# Designing a minibinder against a Gp15 family protein

How can a small helical protein grip a surface where greasy and charged groups lie side by side? Covering nonpolar side chains is generally favorable, but stripping water from a polar group is costly unless a new partner replaces it. Our target, a bacteriophage Gp15 family protein from Dielma fastidiosa, poses this problem: its site combines helices bearing aliphatic, aromatic and polar side chains with loops offering acidic residues and backbone groups.

The target sequence is: MNILVDQFPSKVKIDGKDYGLNTDFRIGLKIMFAMQDDGLTMQEKMIVMLQLLYKEIPNDLEKAVEYAIAFLNCNEHGKEKAGISVTLFSWEKDAKYIYSAIRQSHGIDLDNEKIHWWKFMYMFLDLNPDCFFNRLVGVRDRKAKGKMDKADKEFYRQNKDIIDLPLKLSPEEKLKIEQFRKLLGKAGDESG

The starting binder, with 63 residues and three helices, is: KPPTPEEALKKIREDLKKDDEGFKKALEDFKKLRKELRAEGMSDEEAKALFKALIEVEKAEQK

In silico complex, binder last:
């Protein structure tokens, strides 16, 4: 698929039947909020996704989940995430800065628009490098790497409550950290 | 008489479609329902099976 040749998708075909999608970016954001909620099980996240994305939930639930995830990732199979690391921002906490950044970068007022999820995501990936949201992301990245300069430290001191994020880990990342901690505990831990 | 788990999940699915406040309440209600089921002795696997079965029921109701 080439996004310059083809219109953005508004439906999927599953087992010979077309199923309409709710493509407004706000629906995508609600699903992302649920996916980022560490208090939800995977089953609960799937319920939220299916309920919100499909106008009529397909009979084939496995394909419905597969196609929904593909749609939410803009059909970027395999290698994706050319954008900002998910550990450097929060859809919920940074919402007003993302809103402002899109208005500044693209002249689009999201409050007055019904925008296809893919269009929103592509605008988000192409924000003005000098916008406040990107300053937050930049300082968060340099802080995580231990590379804040004097100006970064002053900016952080003045904006600590905005810059600090709760740690957000996927279930897979949590499992990998748990396994790593067990290895370190085994190497350094006393018996008993 | 408290709601059955199925009645609670139906309300949660309805609340998901509301404004931001209703949506956030629905997410918290999922967490609360799961904790209550655990306190009553339902295992994690049993809760996952219940949630999966309710997706199947909703699929049938949309016909």
């Amino acid at each position: 698929m080439n996004i310059l040749v083809d219109q953005f998708p508004s439906k999927v075909k599953i087992d010979g039947k077309d199923y309409g999608l709710n493509t407004d970016f706000r629906i995508g954001l609600k699903i992302m909020f649920a996916m980022q909620d560490d208090g939800l099980t995977m089953q609960e996240k799937m319920i939220v996704m299916l309920q919100l994305l499909y106008k009529e939930i397909p009979n084939d639930l496995e394909k419905a989940v597969e196609y929904a995830i593909a749609f939410l990732n803009c059909n970027e199979h395999g290698k994706e995430k050319a954008g900002i690391s998910v550990t450097l921002f929060s859809w919920e906490k940074d919402a007003k800065y993302i809103y402002s950044a899109i208005r500044q970068s693209h002249g689009i007022d999201l409050d007055n628009e019904k925008i296809h999820w893919w269009k929103f995501m592509y605008m988000f990936l192409d924000l003005n490098p000098d916008c406040f949201f990107n300053r937050l992301v930049g300082v968060r990245d340099r802080k995580a790497k231990g590379k804040m300069d004097k100006a970064d430290k002053e900016f952080y001191r003045q904006n600590k409550d905005i810059i600090d994020l709760p740690l957000k880990l996927s279930p897979e990342e949590k499992l990998k950290i748990e396994q790593f901690r067990k290895l370190l505990g085994k190497a350094g831990d006393e018996s008993g | 008489k408290p709601p059955t788990p199925e009645e609670a999940l139906k309300k949660i699915r309805e609340d998901l479609k509301k404004d931001d406040e209703g949506f956030k309440k629905a997410l918290e209600d999922f967490k609360k329902l799961r904790k209550e089921l655990r306190a009553e002795g339902m295992s994690d696997e049993e809760a996952k099976a219940l949630f999966k079965a309710l997706i199947e029921v909703e699929k049938a109701e949309q016909k």

All structures and outcomes here come from computational prediction, and none is a laboratory measurement. Each variant is built from, and compared with, the best design so far, which we call the working design.

## 1. F30L

For the F30L variant, we'd expect stronger binding than for the starting design. In binder helix 2, Phe30 lies against the target's Glu44, Ile47 and Val48, whereas the smaller leucine keeps only Glu44. Binder Leu27 now reaches target Val48, while binder Ile55 leaves target Ile47. Removing the ring may let the neighbors settle more comfortably, so fewer contacts need not mean a poorer fit. F30L is carried forward.

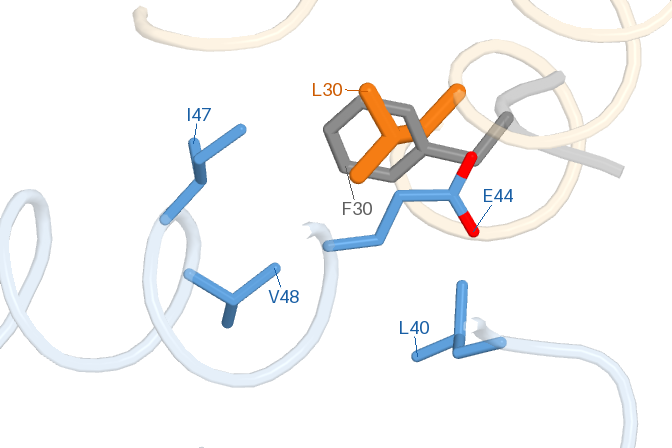
F30L beside target Leu40, Glu44, Ile47 and Val48, with the old side chain gray, the new one orange and target residues blue. These views use one predicted model apiece and draw its polar contacts as dashes; the discussion ignores those that don't recur across predictions.

## 2. L9F

Upon L9F, the complex is predicted to form more readily. Leu9, in binder helix 1, has no lasting contact with the target, but phenylalanine reaches the target's Ile47. The longer, rigid side chain probably helps by covering this nonpolar surface. L9F joins the working design.

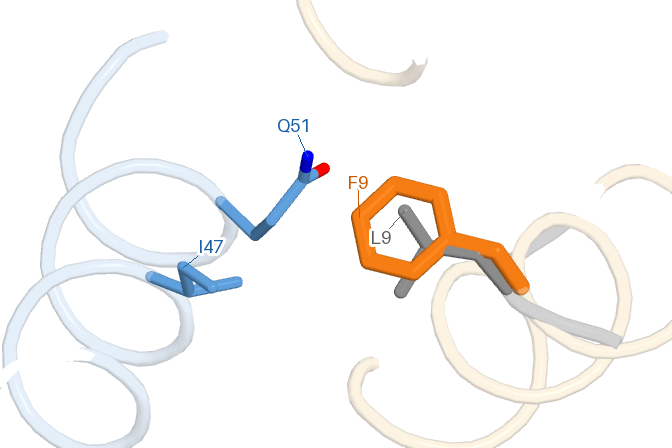
L9F with target Ile47 and Gln51.

## 3. K31R

With K31R, the binder's predicted hold on the target loosens. Lys31, in helix 2, forms a salt bridge with target Asp37 and rests on Gly39 and Leu40 of the same loop. Arginine keeps the packing but loses the bridge, perhaps because its broad guanidinium group needs a different geometry. Elsewhere, binder Lys24 and Leu27 gain contact with target Phe33, and binder Glu28 moves away from the like-charged Asp37, but these changes evidently do not compensate. Lysine stays.

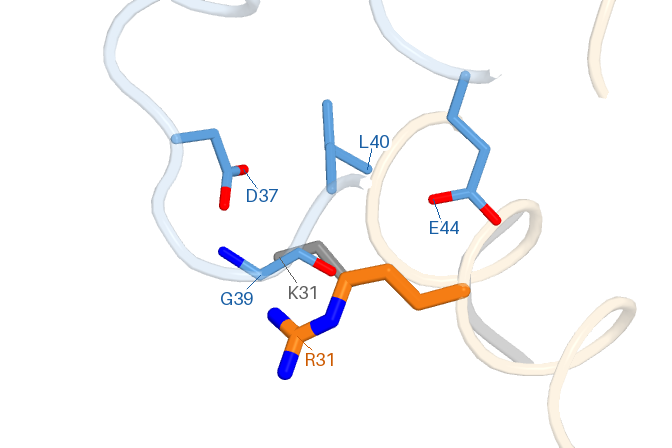
K31R with target Asp37, Gly39, Leu40 and Glu44.

## 4. K17L, L27E and F51Q

Engineered into the working design, K17L, L27E and F51Q greatly weaken predicted binding. The variant has no reliable bound arrangement, so we can reason only from the old contacts. Binder Lys17 grazes target Lys30, Gln51 and Leu52; binder Leu27 sits on target Ala34 and Val48; and Phe51, in binder helix 3, covers target Gln43 and Ile47. Putting a carboxylate and an amide against largely nonpolar surface is a plausible cost, though no single mutation can be blamed. All three are discarded.

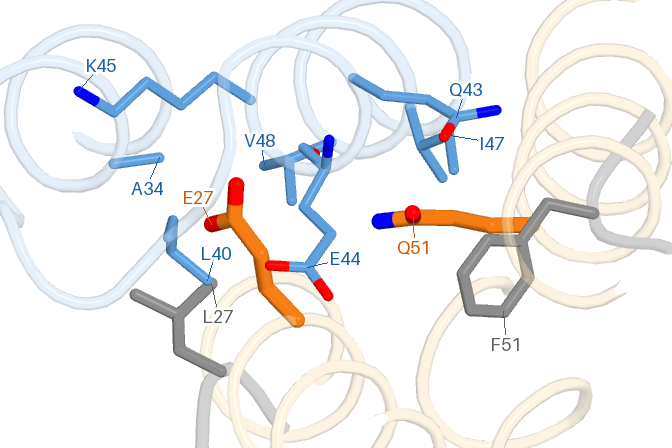
L27E and F51Q, laid onto the earlier design's pose, near target Ala34, Leu40, Gln43, Ile47 and Val48.

## 5. L27P

For the L27P variant, we'd expect far weaker binding than for the working design. Again, no dependable pose emerges. Proline lacks the reach that lets Leu27 touch target Ala34 and Val48, and without an amide hydrogen it may also distort helix 2. Like glutamate, it is a poor substitute for a nonpolar, helix-friendly residue. Leu27 is retained.

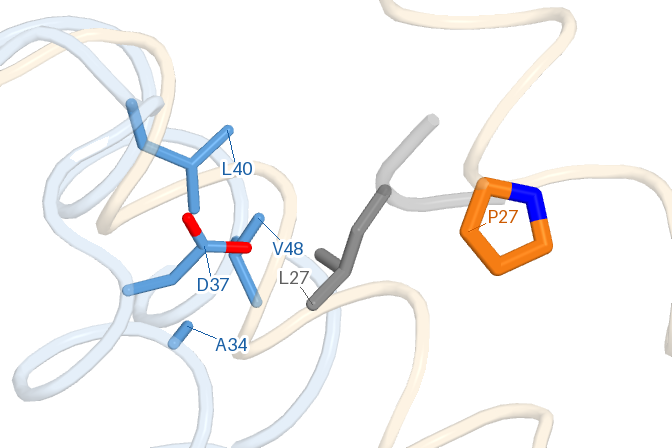
L27P, laid onto the earlier design's pose, with target Ala34, Asp37, Leu40 and Val48.

## 6. K17Y, K18Q and K31S

Upon K17Y, K18Q and K31S, the complex is predicted to form much less readily. At the end of binder helix 1, Tyr17 does more than the lysine it replaces, packing against target Ile27 and Leu52 and hydrogen bonding to the backbone of target Gln51. In the following loop, binder Gln18 preserves the backbone hydrogen bond to target Lys30.

Binder Ser31, however, trades the Asp37 salt bridge and the loop packing for a hydrogen bond to the backbone of target Gly39. Binder Glu28 again moves away from Asp37. The lost bridge echoes K31R and is a reasonable suspect, but the mutations are not separated here. None is kept.

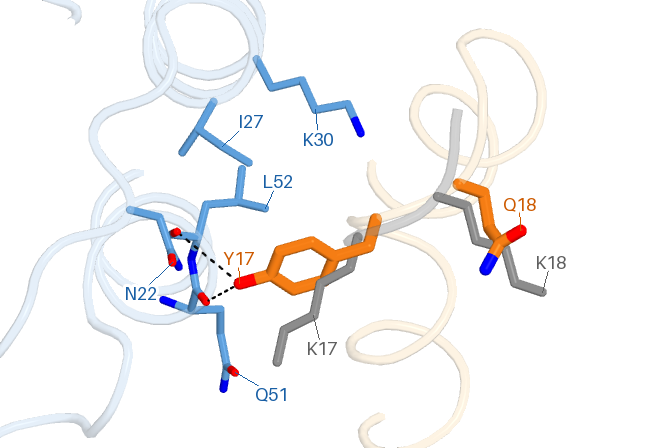
K17Y and K18Q with target Asn22, Ile27, Lys30, Gln51 and Leu52.

## 7. F23Y

With F23Y, the modelled hold on the target loosens sharply. Phe23, in binder helix 2, lies against target Lys30 and Phe33. Tyrosine keeps both, reaches target Val48 and adds a hydrogen bond to the Lys30 backbone. These contacts do not explain the decline; possibly the hydroxyl crowds the site or is costly to remove from water. Phenylalanine stays.

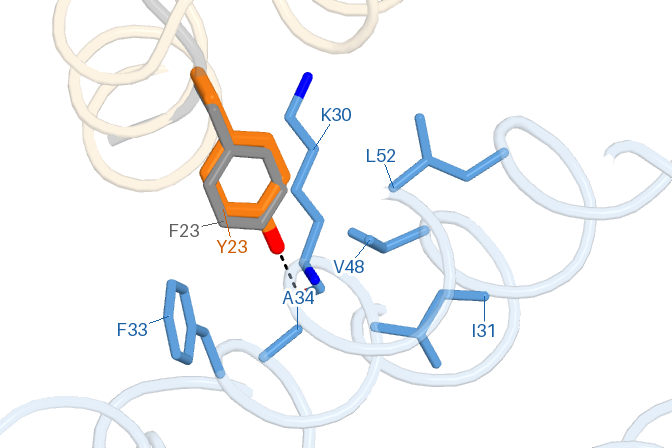
F23Y among target Lys30, Ile31, Phe33, Ala34, Val48 and Leu52.

## 8. K48F

Engineered into the working design, K48F tightens predicted binding. Lys48, in binder helix 3, touches target Gln43 and makes a hydrogen bond with it involving the backbone. Phenylalanine gives up that bond but covers both Gln43 and Ile47, and an uncharged side chain plausibly suits this patch better. Elsewhere, binder Arg13 replaces binder Glu58 as a hydrogen bond partner of target Gln51, and binder Lys59 bonds to the backbone of target Ile57. K48F is carried forward.

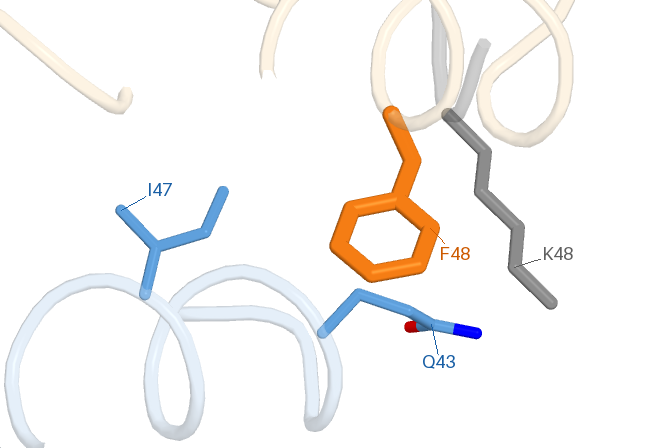
K48F with target Gln43 and Ile47.

## 9. E6A, F9L and D15N

For the variant combining E6A, F9L and D15N in helix 1, we'd expect weaker binding than for the working design. Binder positions 6 and 15 make no steady contact with the target before or after, while returning position 9 to leucine forfeits the packing on target Ile47. Since L9F helps on its own, its reversal is the likeliest cause, although the others may contribute. The working design is unchanged.

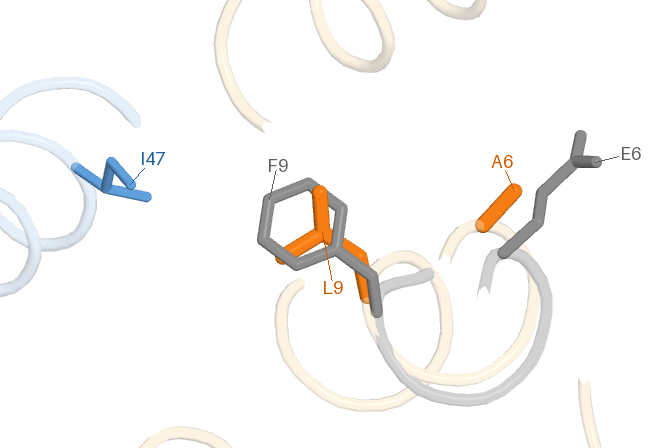
F9L and E6A, with target Ile47.

## 10. E58L

Upon E58L, the complex is predicted to form less readily. Neither glutamate nor leucine at this helix 3 position holds a stable contact with the target. Binder Ile55 even regains target Ile47, so the contacts leave the loss unexplained. Glu58 stays.

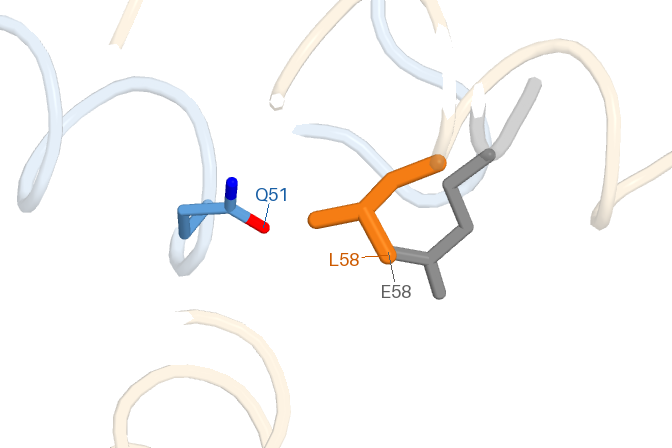
E58L near target Gln51.

## 11. P2K, E6L and A47I

With P2K, E6L and A47I, the binder's predicted hold tightens. These positions, in the binder's N-terminal loop, helix 1 and helix 3 respectively, make no persistent target contact in either design. Yet binder Leu27 now touches target Leu40, and binder Ile55 touches target Ile57. The benefit may be indirect, through the binder's own packing, and cannot be assigned to one mutation. All three enter the working design.

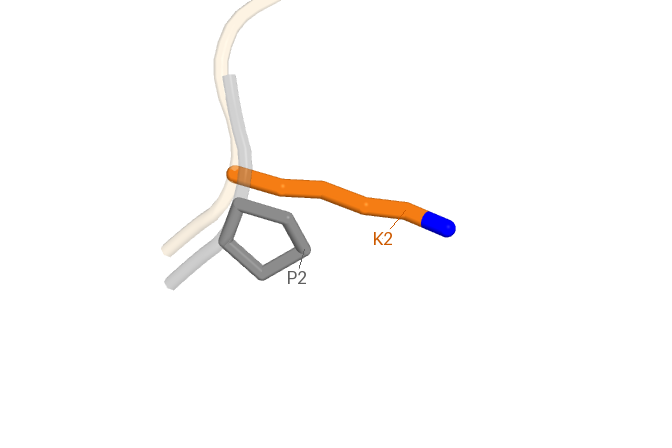
P2K, with no target residue close enough to be drawn.

## 12. E58A

Engineered into the working design, E58A leaves predicted binding about the same. Binder Glu58 now just brushes target Gln51; alanine loses that touch, while binder Ile55 picks up target Ile47. The carboxylate thus appears dispensable, which suggests that the E58L result reflects something about leucine, or the earlier background, more than the missing charge. With no gain, Glu58 remains.

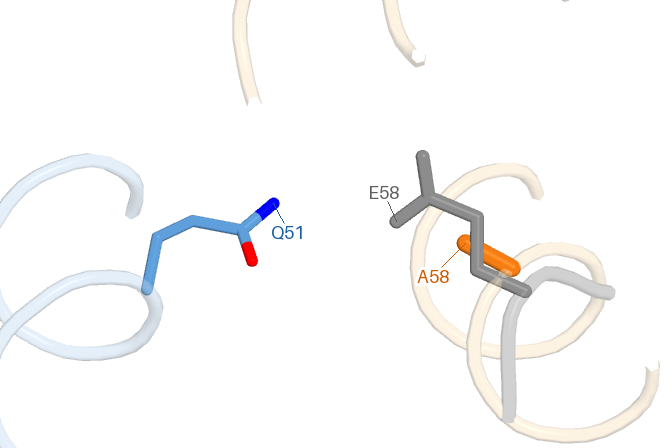
E58A near target Gln51.

## 13. F48L

For the F48L variant, we'd expect binding on par with the working design's. Leucine at binder position 48 keeps the packing on target Gln43 but not on Ile47. The earlier gain over lysine may therefore owe more to nonpolar character than to the ring's reach. Phe48 is kept.

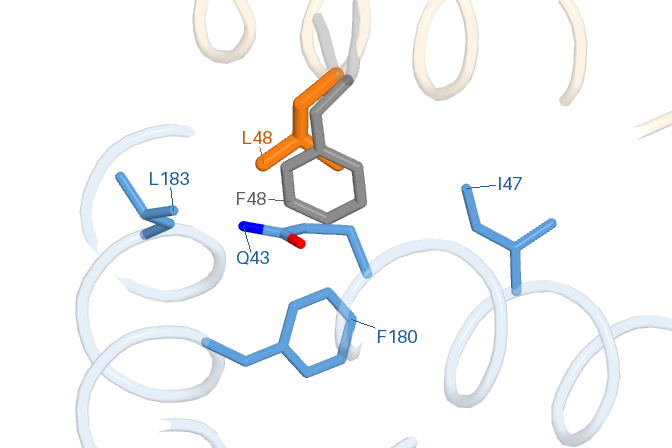
F48L, with the old binder laid onto the new pose, near target Gln43, Ile47, Phe180 and Leu183.

## 14. E56D

Upon E56D, the complex is predicted to form about as readily as before. Glu56, in binder helix 3, only skims target Asn59. The shorter aspartate keeps the charge and loses that marginal contact, at no apparent cost. The mutation is not adopted.

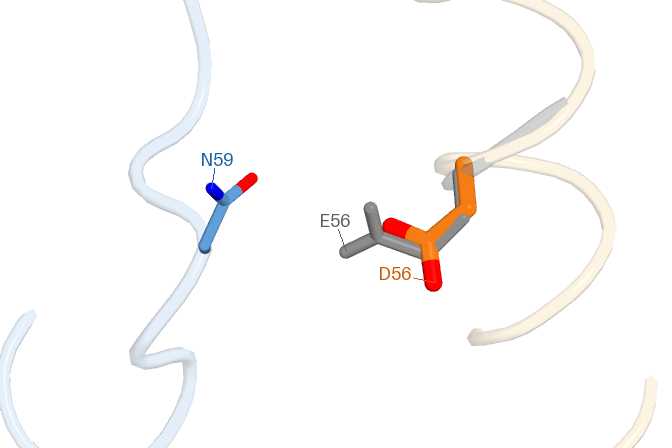
E56D near target Asn59.

## 15. K59A

With K59A, the predicted hold on the target loosens. Lys59, late in binder helix 3, hydrogen bonds to target Asn59 and to the backbone of target Ile57. Alanine has neither the length nor the amino group to do so, and the lost attachment to this loop probably explains the decline. Lysine is retained.

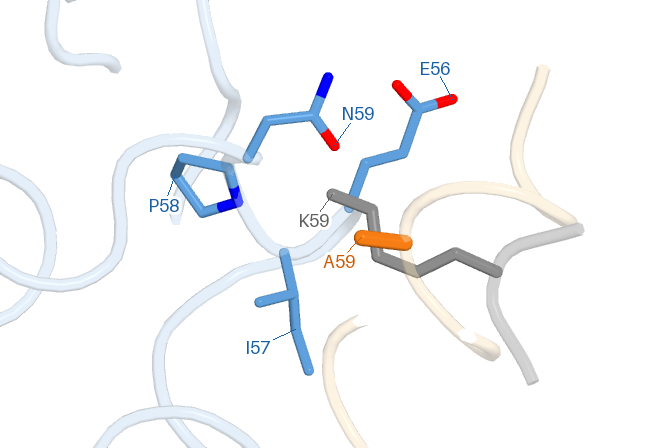
K59A with target Glu56, Ile57, Pro58 and Asn59.

## What this target wants from a binder

The best design carries P2K, E6L, L9F, F30L, A47I and K48F. It has a confidently modelled interface and is predicted to bind far better than the starting design.

Its sequence is: KKPTPLEAFKKIREDLKKDDEGFKKALEDLKKLRKELRAEGMSDEEIFALFKALIEVEKAEQK

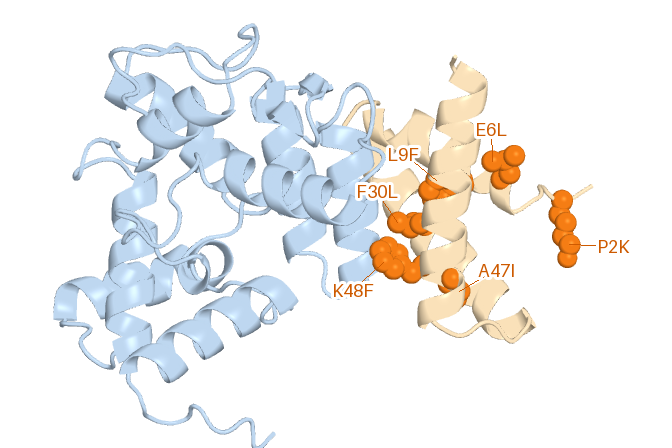
The final complex, with the target pale blue, the binder pale orange and side chains that differ from the start as orange spheres.

The predictions favor nonpolar coverage of the target's helices. Binder Phe9, Phe48 and Phe51 gather around target Ile47, with leucine serving about as well at position 48. Binder Phe23 meets target Lys30 and Phe33, and binder Leu27 spans target Ala34, Leu40 and Val48. Larger is not always better: binder position 30 prefers leucine to phenylalanine.

At the target's loops, the predictions favor lysines, with binder Lys31 pairing with Asp37 and binder Lys59 bonding to Asn59 and the Ile57 backbone. The binder's Lys24 and Arg34 also form salt bridges with target Glu92 and Glu44, respectively, though neither is tested by mutation.

In the binder, the predictions argue against tyrosine at 23, proline at 27, arginine at 31, leucine at 58 and alanine at 59. Polar replacements at 27 and 51, and serine at 31, are suspect too, but appear only in combinations.